User: What surface of the target, a lumazine-binding protein from Actinomycetes, does this minibinder cover?

Target sequence: MAHAISETTATTVDDYDAICRVVQLCLDGEATGNADQVREAFHEDARMFGSLGGERYDVPVSELAEMVASAPADTGRYRSRILSVQQAGDAAFVTVAEEGYWGTVSFLDYLSLARIGGTWKIVNKLFAHTGGEPPDLG

Starting binder: GIAEVIREFAERLREDLGMPPEEAQRIADALARLNEAFRADGQAPSQGPASFVFLKLFELKYRKDAPDARERLRAFVEALTRIPAFREFLDQ

The two are predicted to dock like this:
Amino acid sequence: MAHAISETTATTVDDYDAICRVVQLCLDGEATGNADQVREAFHEDARMFGSLGGERYDVPVSELAEMVASAPADTGRYRSRILSVQQAGDAAFVTVAEEGYWGTVSFLDYLSLARIGGTWKIVNKLFAHTGGEPPDLG
Amino acid sequence: GIAEVIREFAERLREDLGMPPEEAQRIADALARLNEAFRADGQAPSQGPASFVFLKLFELKYRKDAPDARERLRAFVEALTRIPAFREFLDQ
Repeated sequence: MAHAISETTATTVDDYDAICRVVQLCLDGEATGNADQVREAFHEDARMFGSLGGERYDVPVSELAEMVASAPADTGRYRSRILSVQQAGDAAFVTVAEEGYWGTVSFLDYLSLARIGGTWKIVNKLFAHTGGEPPDLG
Repeated sequence: GIAEVIREFAERLREDLGMPPEEAQRIADALARLNEAFRADGQAPSQGPASFVFLKLFELKYRKDAPDARERLRAFVEALTRIPAFREFLDQ
């Protein structure tokens, strides 16, 4: 008999829950301005790519975490929804809709995840600005 | 972090706009106090335009080499100094 893999293997349901938990950790961190939660959800070498209002936000996670702490997404109207989760082995792809970001902005996020050392991490966030403009200073 | 972003912003006020050092420092100190106020609040900022000051400050950092960087810097200072919540920290 071939040697069976005897280590603990997450089921499809276990992986789905873990992936959603990591994505939600990121969303909660962005909402509340919690830089540590953002860093925990992402792989340390991860990056975010996208543009908003003509400005590129092609940045490492460390800068994303600082931006989140300085300008939390939730000013009273923020909401988000995980739209899809696709998984194959140690890789996953998640789409998220965000609305009311800073009160007025909407995004569609494409998140790539990997299971590394038994832990799911976001390795890339690609976002599209889908509506609204950041508030003016007045 | 944010302290370095604020410090770099103050340098640009002096170098690019010719702002007197004392005035640039007062603006930097007010930004630092505004940031502390946001972090001490256990909830998301809800102070209208003041809530987005730091988002705009990061935008200035990422566009510092753009052709319109000086005009963006001047426009930001003008908008910032009209925000009542920021002016309260500036006048302390």

Model: It covers a target helix bearing E63, E66, M67 and S70, strand residues E55, Y57 and V59, and nonpolar loop residues P72, W102, P135 and L137. Every structure and outcome here is computed, and none is a laboratory measurement. Each design changes the incumbent, the best binder so far, and is compared with it.

User: What do G1Y and R63Y do together?

Model: The binder's terminal G1 grazes target E66, and R63 in helix 3 forms a salt bridge with target E55. Predicted affinity stays about level, so the start remains the incumbent. Y1 lies against target E63 and E66, hydrogen-bonding to the former, while Y63 touches target E55 without pairing charges. Gains and losses may cancel.

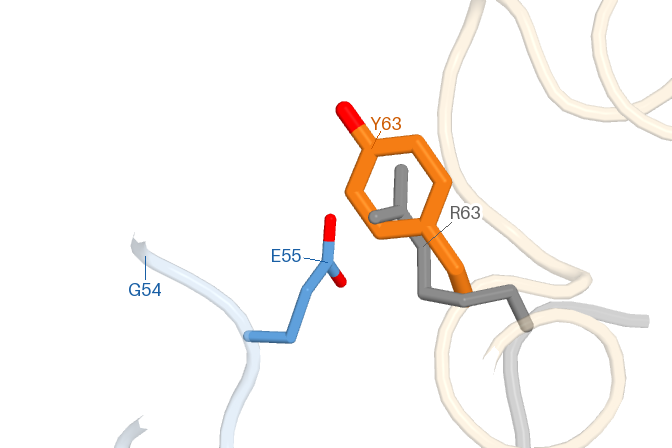
R63Y is shown near target G54 and E55, with the old side chain gray, the new one orange and target residues blue. Only one of the repeated predictions is pictured each time, with dashes for its possible hydrogen bonds; the text counts only contacts that most of the models share.

User: How about K56Q with F58L?

Model: In binder helix 3, K56 rests on target L137, and F58 on target E66 and M67. Predicted binding is far weaker. No reliable pose emerges, so contacts cannot explain the result, though leucine may cover the target helix less well than a ring.

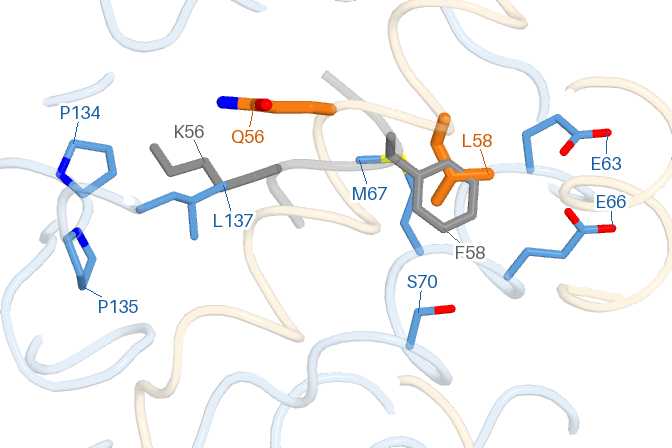
F58L and K56Q appear with target residues including E66, M67 and L137.

User: And F76T?

Model: F76 in binder helix 4 leans on target L137. Computed binding goes down. The binder's placement becomes uncertain, but small, polar threonine probably shelters that leucine poorly.

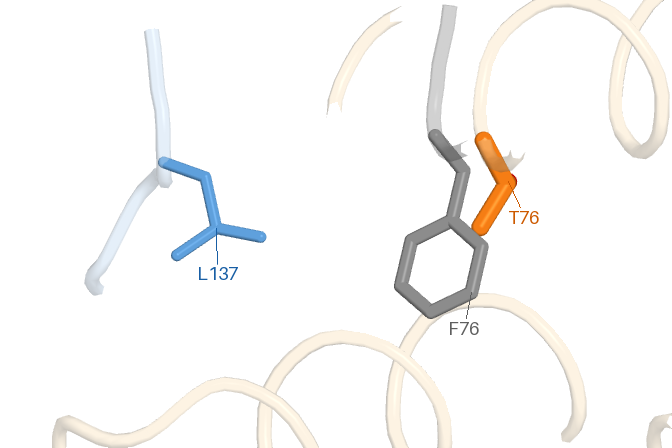
F76T is drawn beside target L137.

User: What happens with R72A?

Model: R72, also in helix 4, makes a salt bridge with target E55. The change is expected to reduce affinity. There is no dependable pose to inspect, although losing the charge pair is a plausible cause.

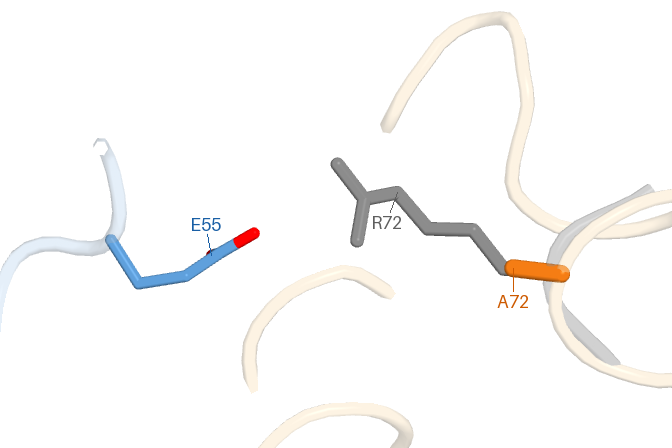
R72A is laid onto the earlier design's pose beside target E55.

User: What about S51P with F58Y?

Model: In helix 3, S51 has no consistent target contact, while F58 touches target E66 and M67. Predicted affinity rises sharply, and this design becomes the incumbent. In a shifted pose, P51 meets target A71 and W102, and Y58 keeps the ring's contacts while hydrogen-bonding to target S70. Binder I2 also reaches target S70, and binder F38 reaches target P72 and T75. Proline's compact ring and tyrosine's hydroxyl could both help, but their shares cannot be separated.

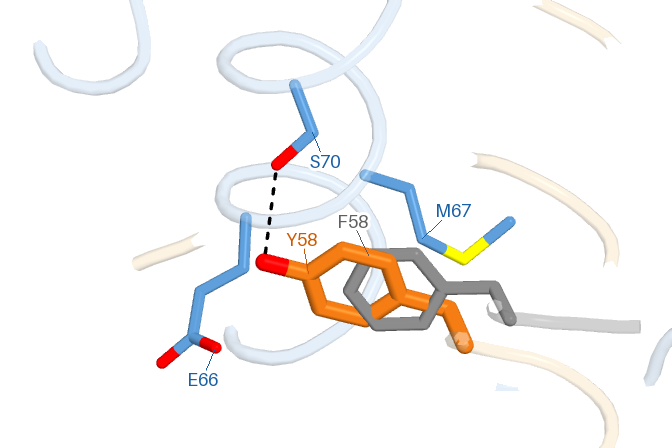
F58Y is shown with target E66, M67 and S70.

User: How does R39S fare?

Model: R39 in helix 2 hydrogen-bonds to the backbone of target A69. Predicted binding is weaker. Serine makes no lasting contact, probably because it is too short, and binder Q43 loses touch with target T75 and G76.

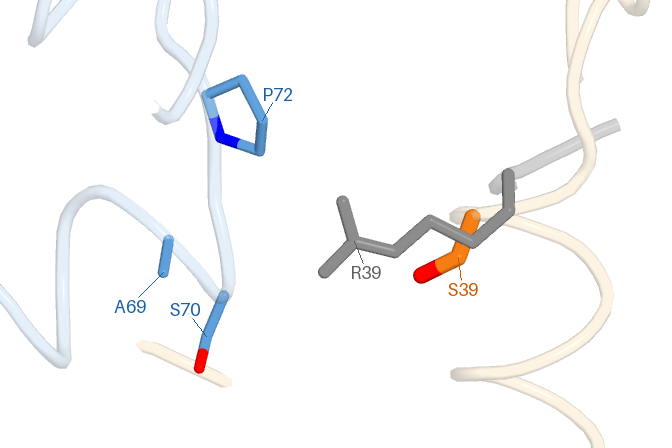
R39S appears near target A69, S70 and P72.

User: And F38Q with F52K?

Model: F38 in helix 2 covers target P72 and T75, while F52 in helix 3 nestles among target W102, V105, P134 and P135. Predicted affinity falls. The binder shifts, with Q38 hydrogen-bonding to the backbone of target S70 and K52 retaining only target P135. These largely nonpolar patches probably prefer rings, though either change could be responsible.

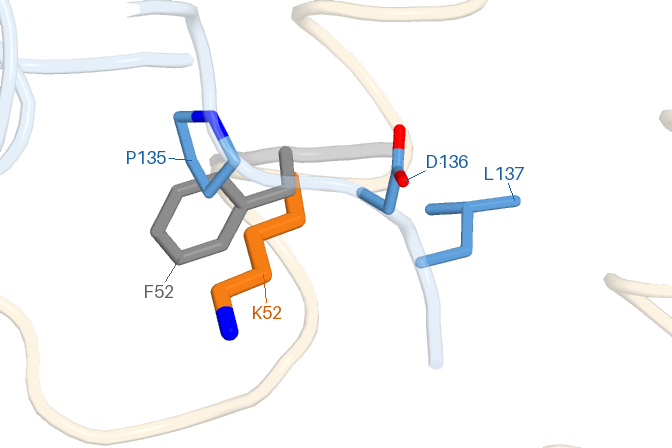
F52K is shown near target P135, D136 and L137, with the old binder laid onto the new pose.

User: What does Y62R do?

Model: Y62 in helix 3 lies against target E63 and M67. Computed binding goes up, and the incumbent now carries this change. R62 touches target V59 and forms a salt bridge with target E63. A positive charge likely suits this acidic area enough to outweigh binder L55 losing contact with target Y57.

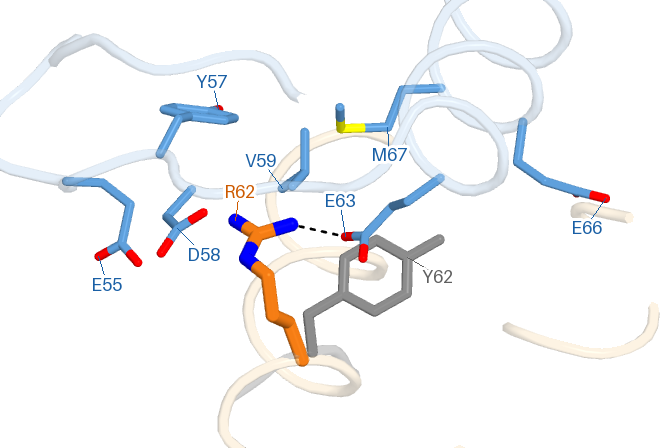
Y62R is drawn among target residues including E55, V59, E63 and M67.

User: What about E59R?

Model: E59 in helix 3 touches target E55, placing two negative charges close together. The change is expected to reduce affinity, so E59 stays. R59 does form salt bridges with target E55 and E63 and a hydrogen bond to the backbone of target R56. However, binder R63 loses its own bond to that backbone, binder Y58 its bond to target S70, and binder R62 its contact with target V59. The added arginine may compete with neighbors that are already well placed.

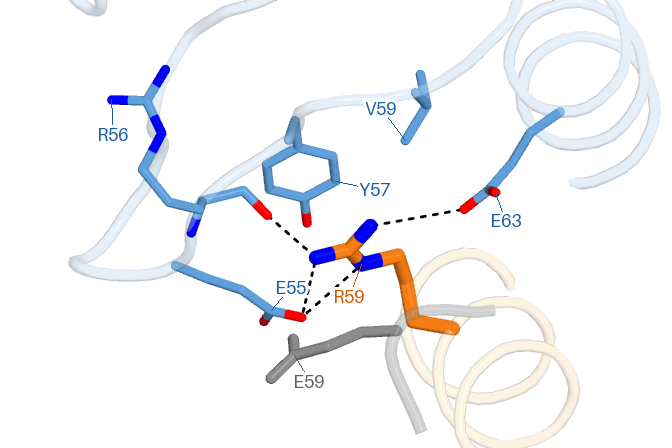
E59R appears with target E55, R56, Y57, V59 and E63.

User: And P51G?

Model: Binder P51 sits against target A71 and W102. Predicted affinity falls steeply, and the binder cannot be placed reliably. Glycine offers no side chain for packing and frees a backbone that proline restrains, either of which may matter.

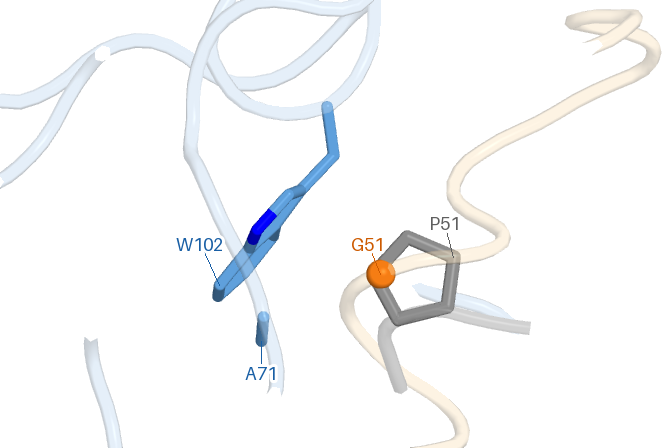
P51G is shown beside target A71 and W102.

User: How do L55F and R63V fare together?

Model: In helix 3, L55 touches target M67 and W102, while R63 pairs with target E55 and hydrogen-bonds to the backbone of target R56. Predicted binding is much weaker. F55 adds contacts with target L52 and Y57, but V63 only brushes target E55, and binder K56 loses its hydrogen bond to the backbone of target G138. Lost polar interactions, crowding by the larger ring, or both could be the cause.

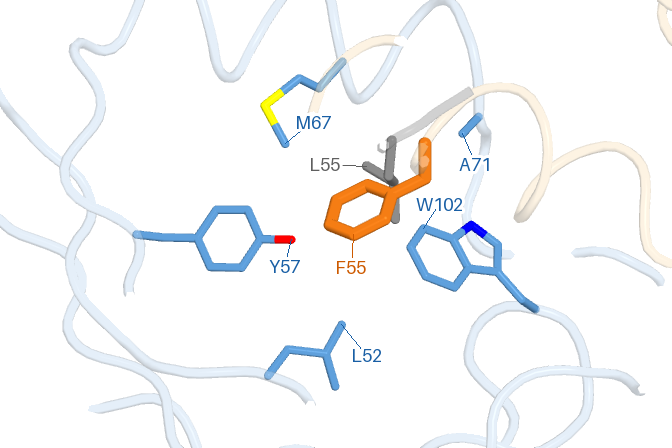
L55F is drawn with target L52, Y57, M67, A71 and W102.

User: What about F38Y with P49D?

Model: Binder F38 rests on target P72 and T75, and P49, early in helix 3, grazes target P135. The pair is expected to enhance affinity, and both join the incumbent. Y38 keeps the ring's contacts, adds target A71 and hydrogen-bonds to the backbone of target P72. D49 settles against target P135, and binder N35 bonds to the backbone of target S70. The added hydrogen bonds may explain the gain, but neither change is tested alone.

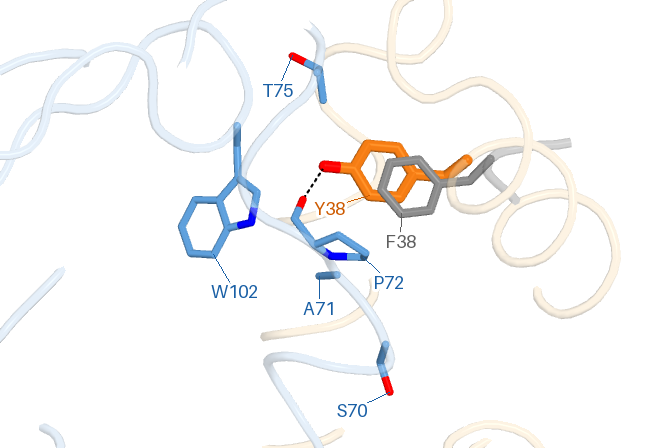
F38Y appears with target S70, A71, P72, T75 and W102.

User: And D49L with P51L?

Model: Binder D49 touches target P135, and P51 touches target W102. Computed binding goes down a long way, with no trustworthy pose to explain it. Together with P51G, this suggests a need for proline's particular shape, although D49L may contribute.

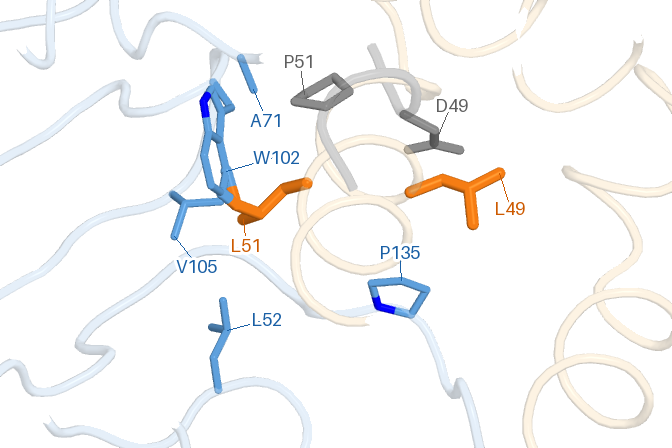
P51L and D49L are shown with target residues including A71, W102 and P135.

User: What does F76I do?

Model: Binder F76 still leans on target L137. Predicted affinity falls. I76 has no persistent target contact, and binder K56 loses its bond to the backbone of target G138. Since threonine also fares worse here, the ring's reach probably matters beyond simply being nonpolar.

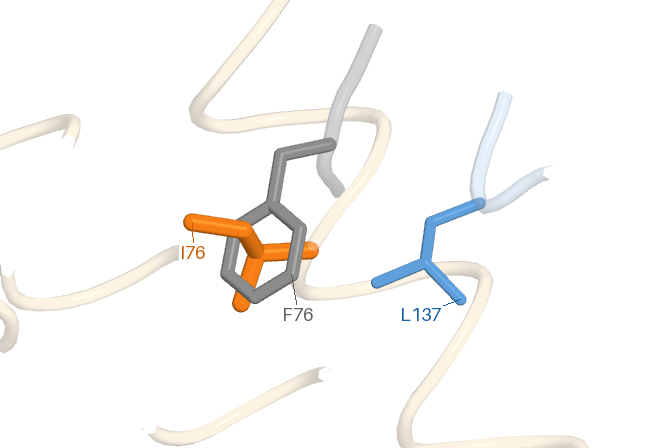
F76I is drawn next to target L137.

User: How about L55M with R62L?

Model: Binder L55 contacts target M67 and W102, while R62 now forms salt bridges with target E55 and E63 and touches target V59. Predicted binding is far weaker. M55 keeps leucine's contacts and adds target Y57, whereas L62 retains only target V59. The missing salt bridges are the likelier cause, though methionine cannot be cleared.

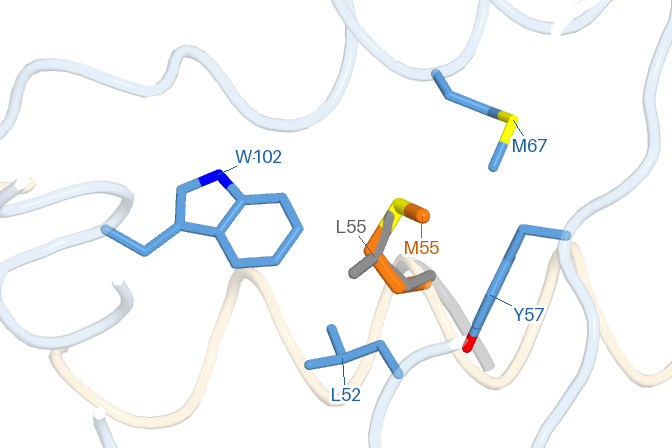
L55M appears among target L52, Y57, M67 and W102.

User: And E59R with R63N?

Model: Binder E59 lies against target E55, and R63 engages both that glutamate and the backbone of target R56. Computed binding goes down sharply. R59 takes over both of R63's interactions, while N63 makes no stable contact and binder Y38 loses its packing against target P72. As E59R alone is also unfavorable, an arginine's position seems to matter as well as its partners.

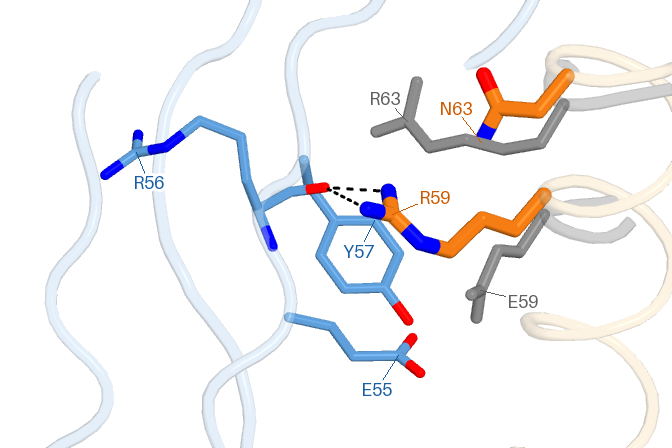
E59R and R63N are shown with target E55, R56 and Y57.

User: Which design comes out best overall?

Model: The one carrying F38Y, P49D, S51P, F58Y and Y62R. Its predicted binding is far stronger than the start's, and its interface is modelled with confidence.

Final binder: GIAEVIREFAERLREDLGMPPEEAQRIADALARLNEAYRADGQAPSQGDAPFVFLKLYELKRRKDAPDARERLRAFVEALTRIPAFREFLDQ

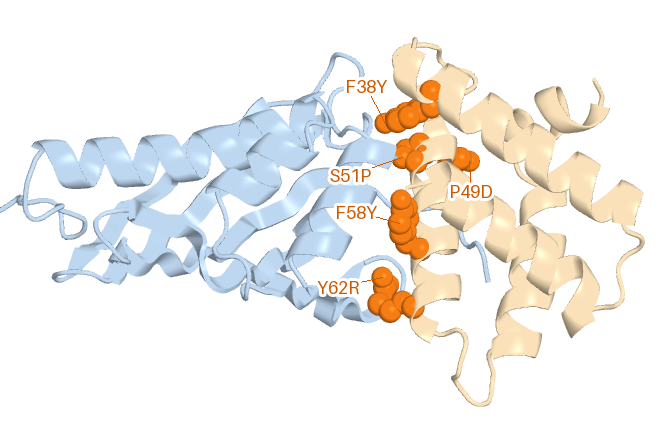
The whole final complex shows the target in pale blue and the binder in pale orange, with side chains that differ from the start as orange spheres.

User: What does this target want from a binder?

Model: The predictions favor an interface carried by binder helix 3, with proline at 51, phenylalanine at 52 and leucine at 55 gathered around target W102. Tyrosines at binder 38 and 58 combine packing with hydrogen bonds to the target's P72 backbone and S70, and aspartate at 49 is accommodated beside target P135. Except for proline 51, these preferences rest on paired changes. Single changes support phenylalanine at binder 76, reaching target L137, and arginine over serine at 39.

For the acidic patch at target E55 and E63, the predictions favor arginines at binder 62, 63 and 72, with the evidence for 63 least direct. They argue against adding another arginine at 59, replacing proline 51, or trading the interface rings for smaller or charged side chains. New contacts appear to help little when they cost well-placed existing ones.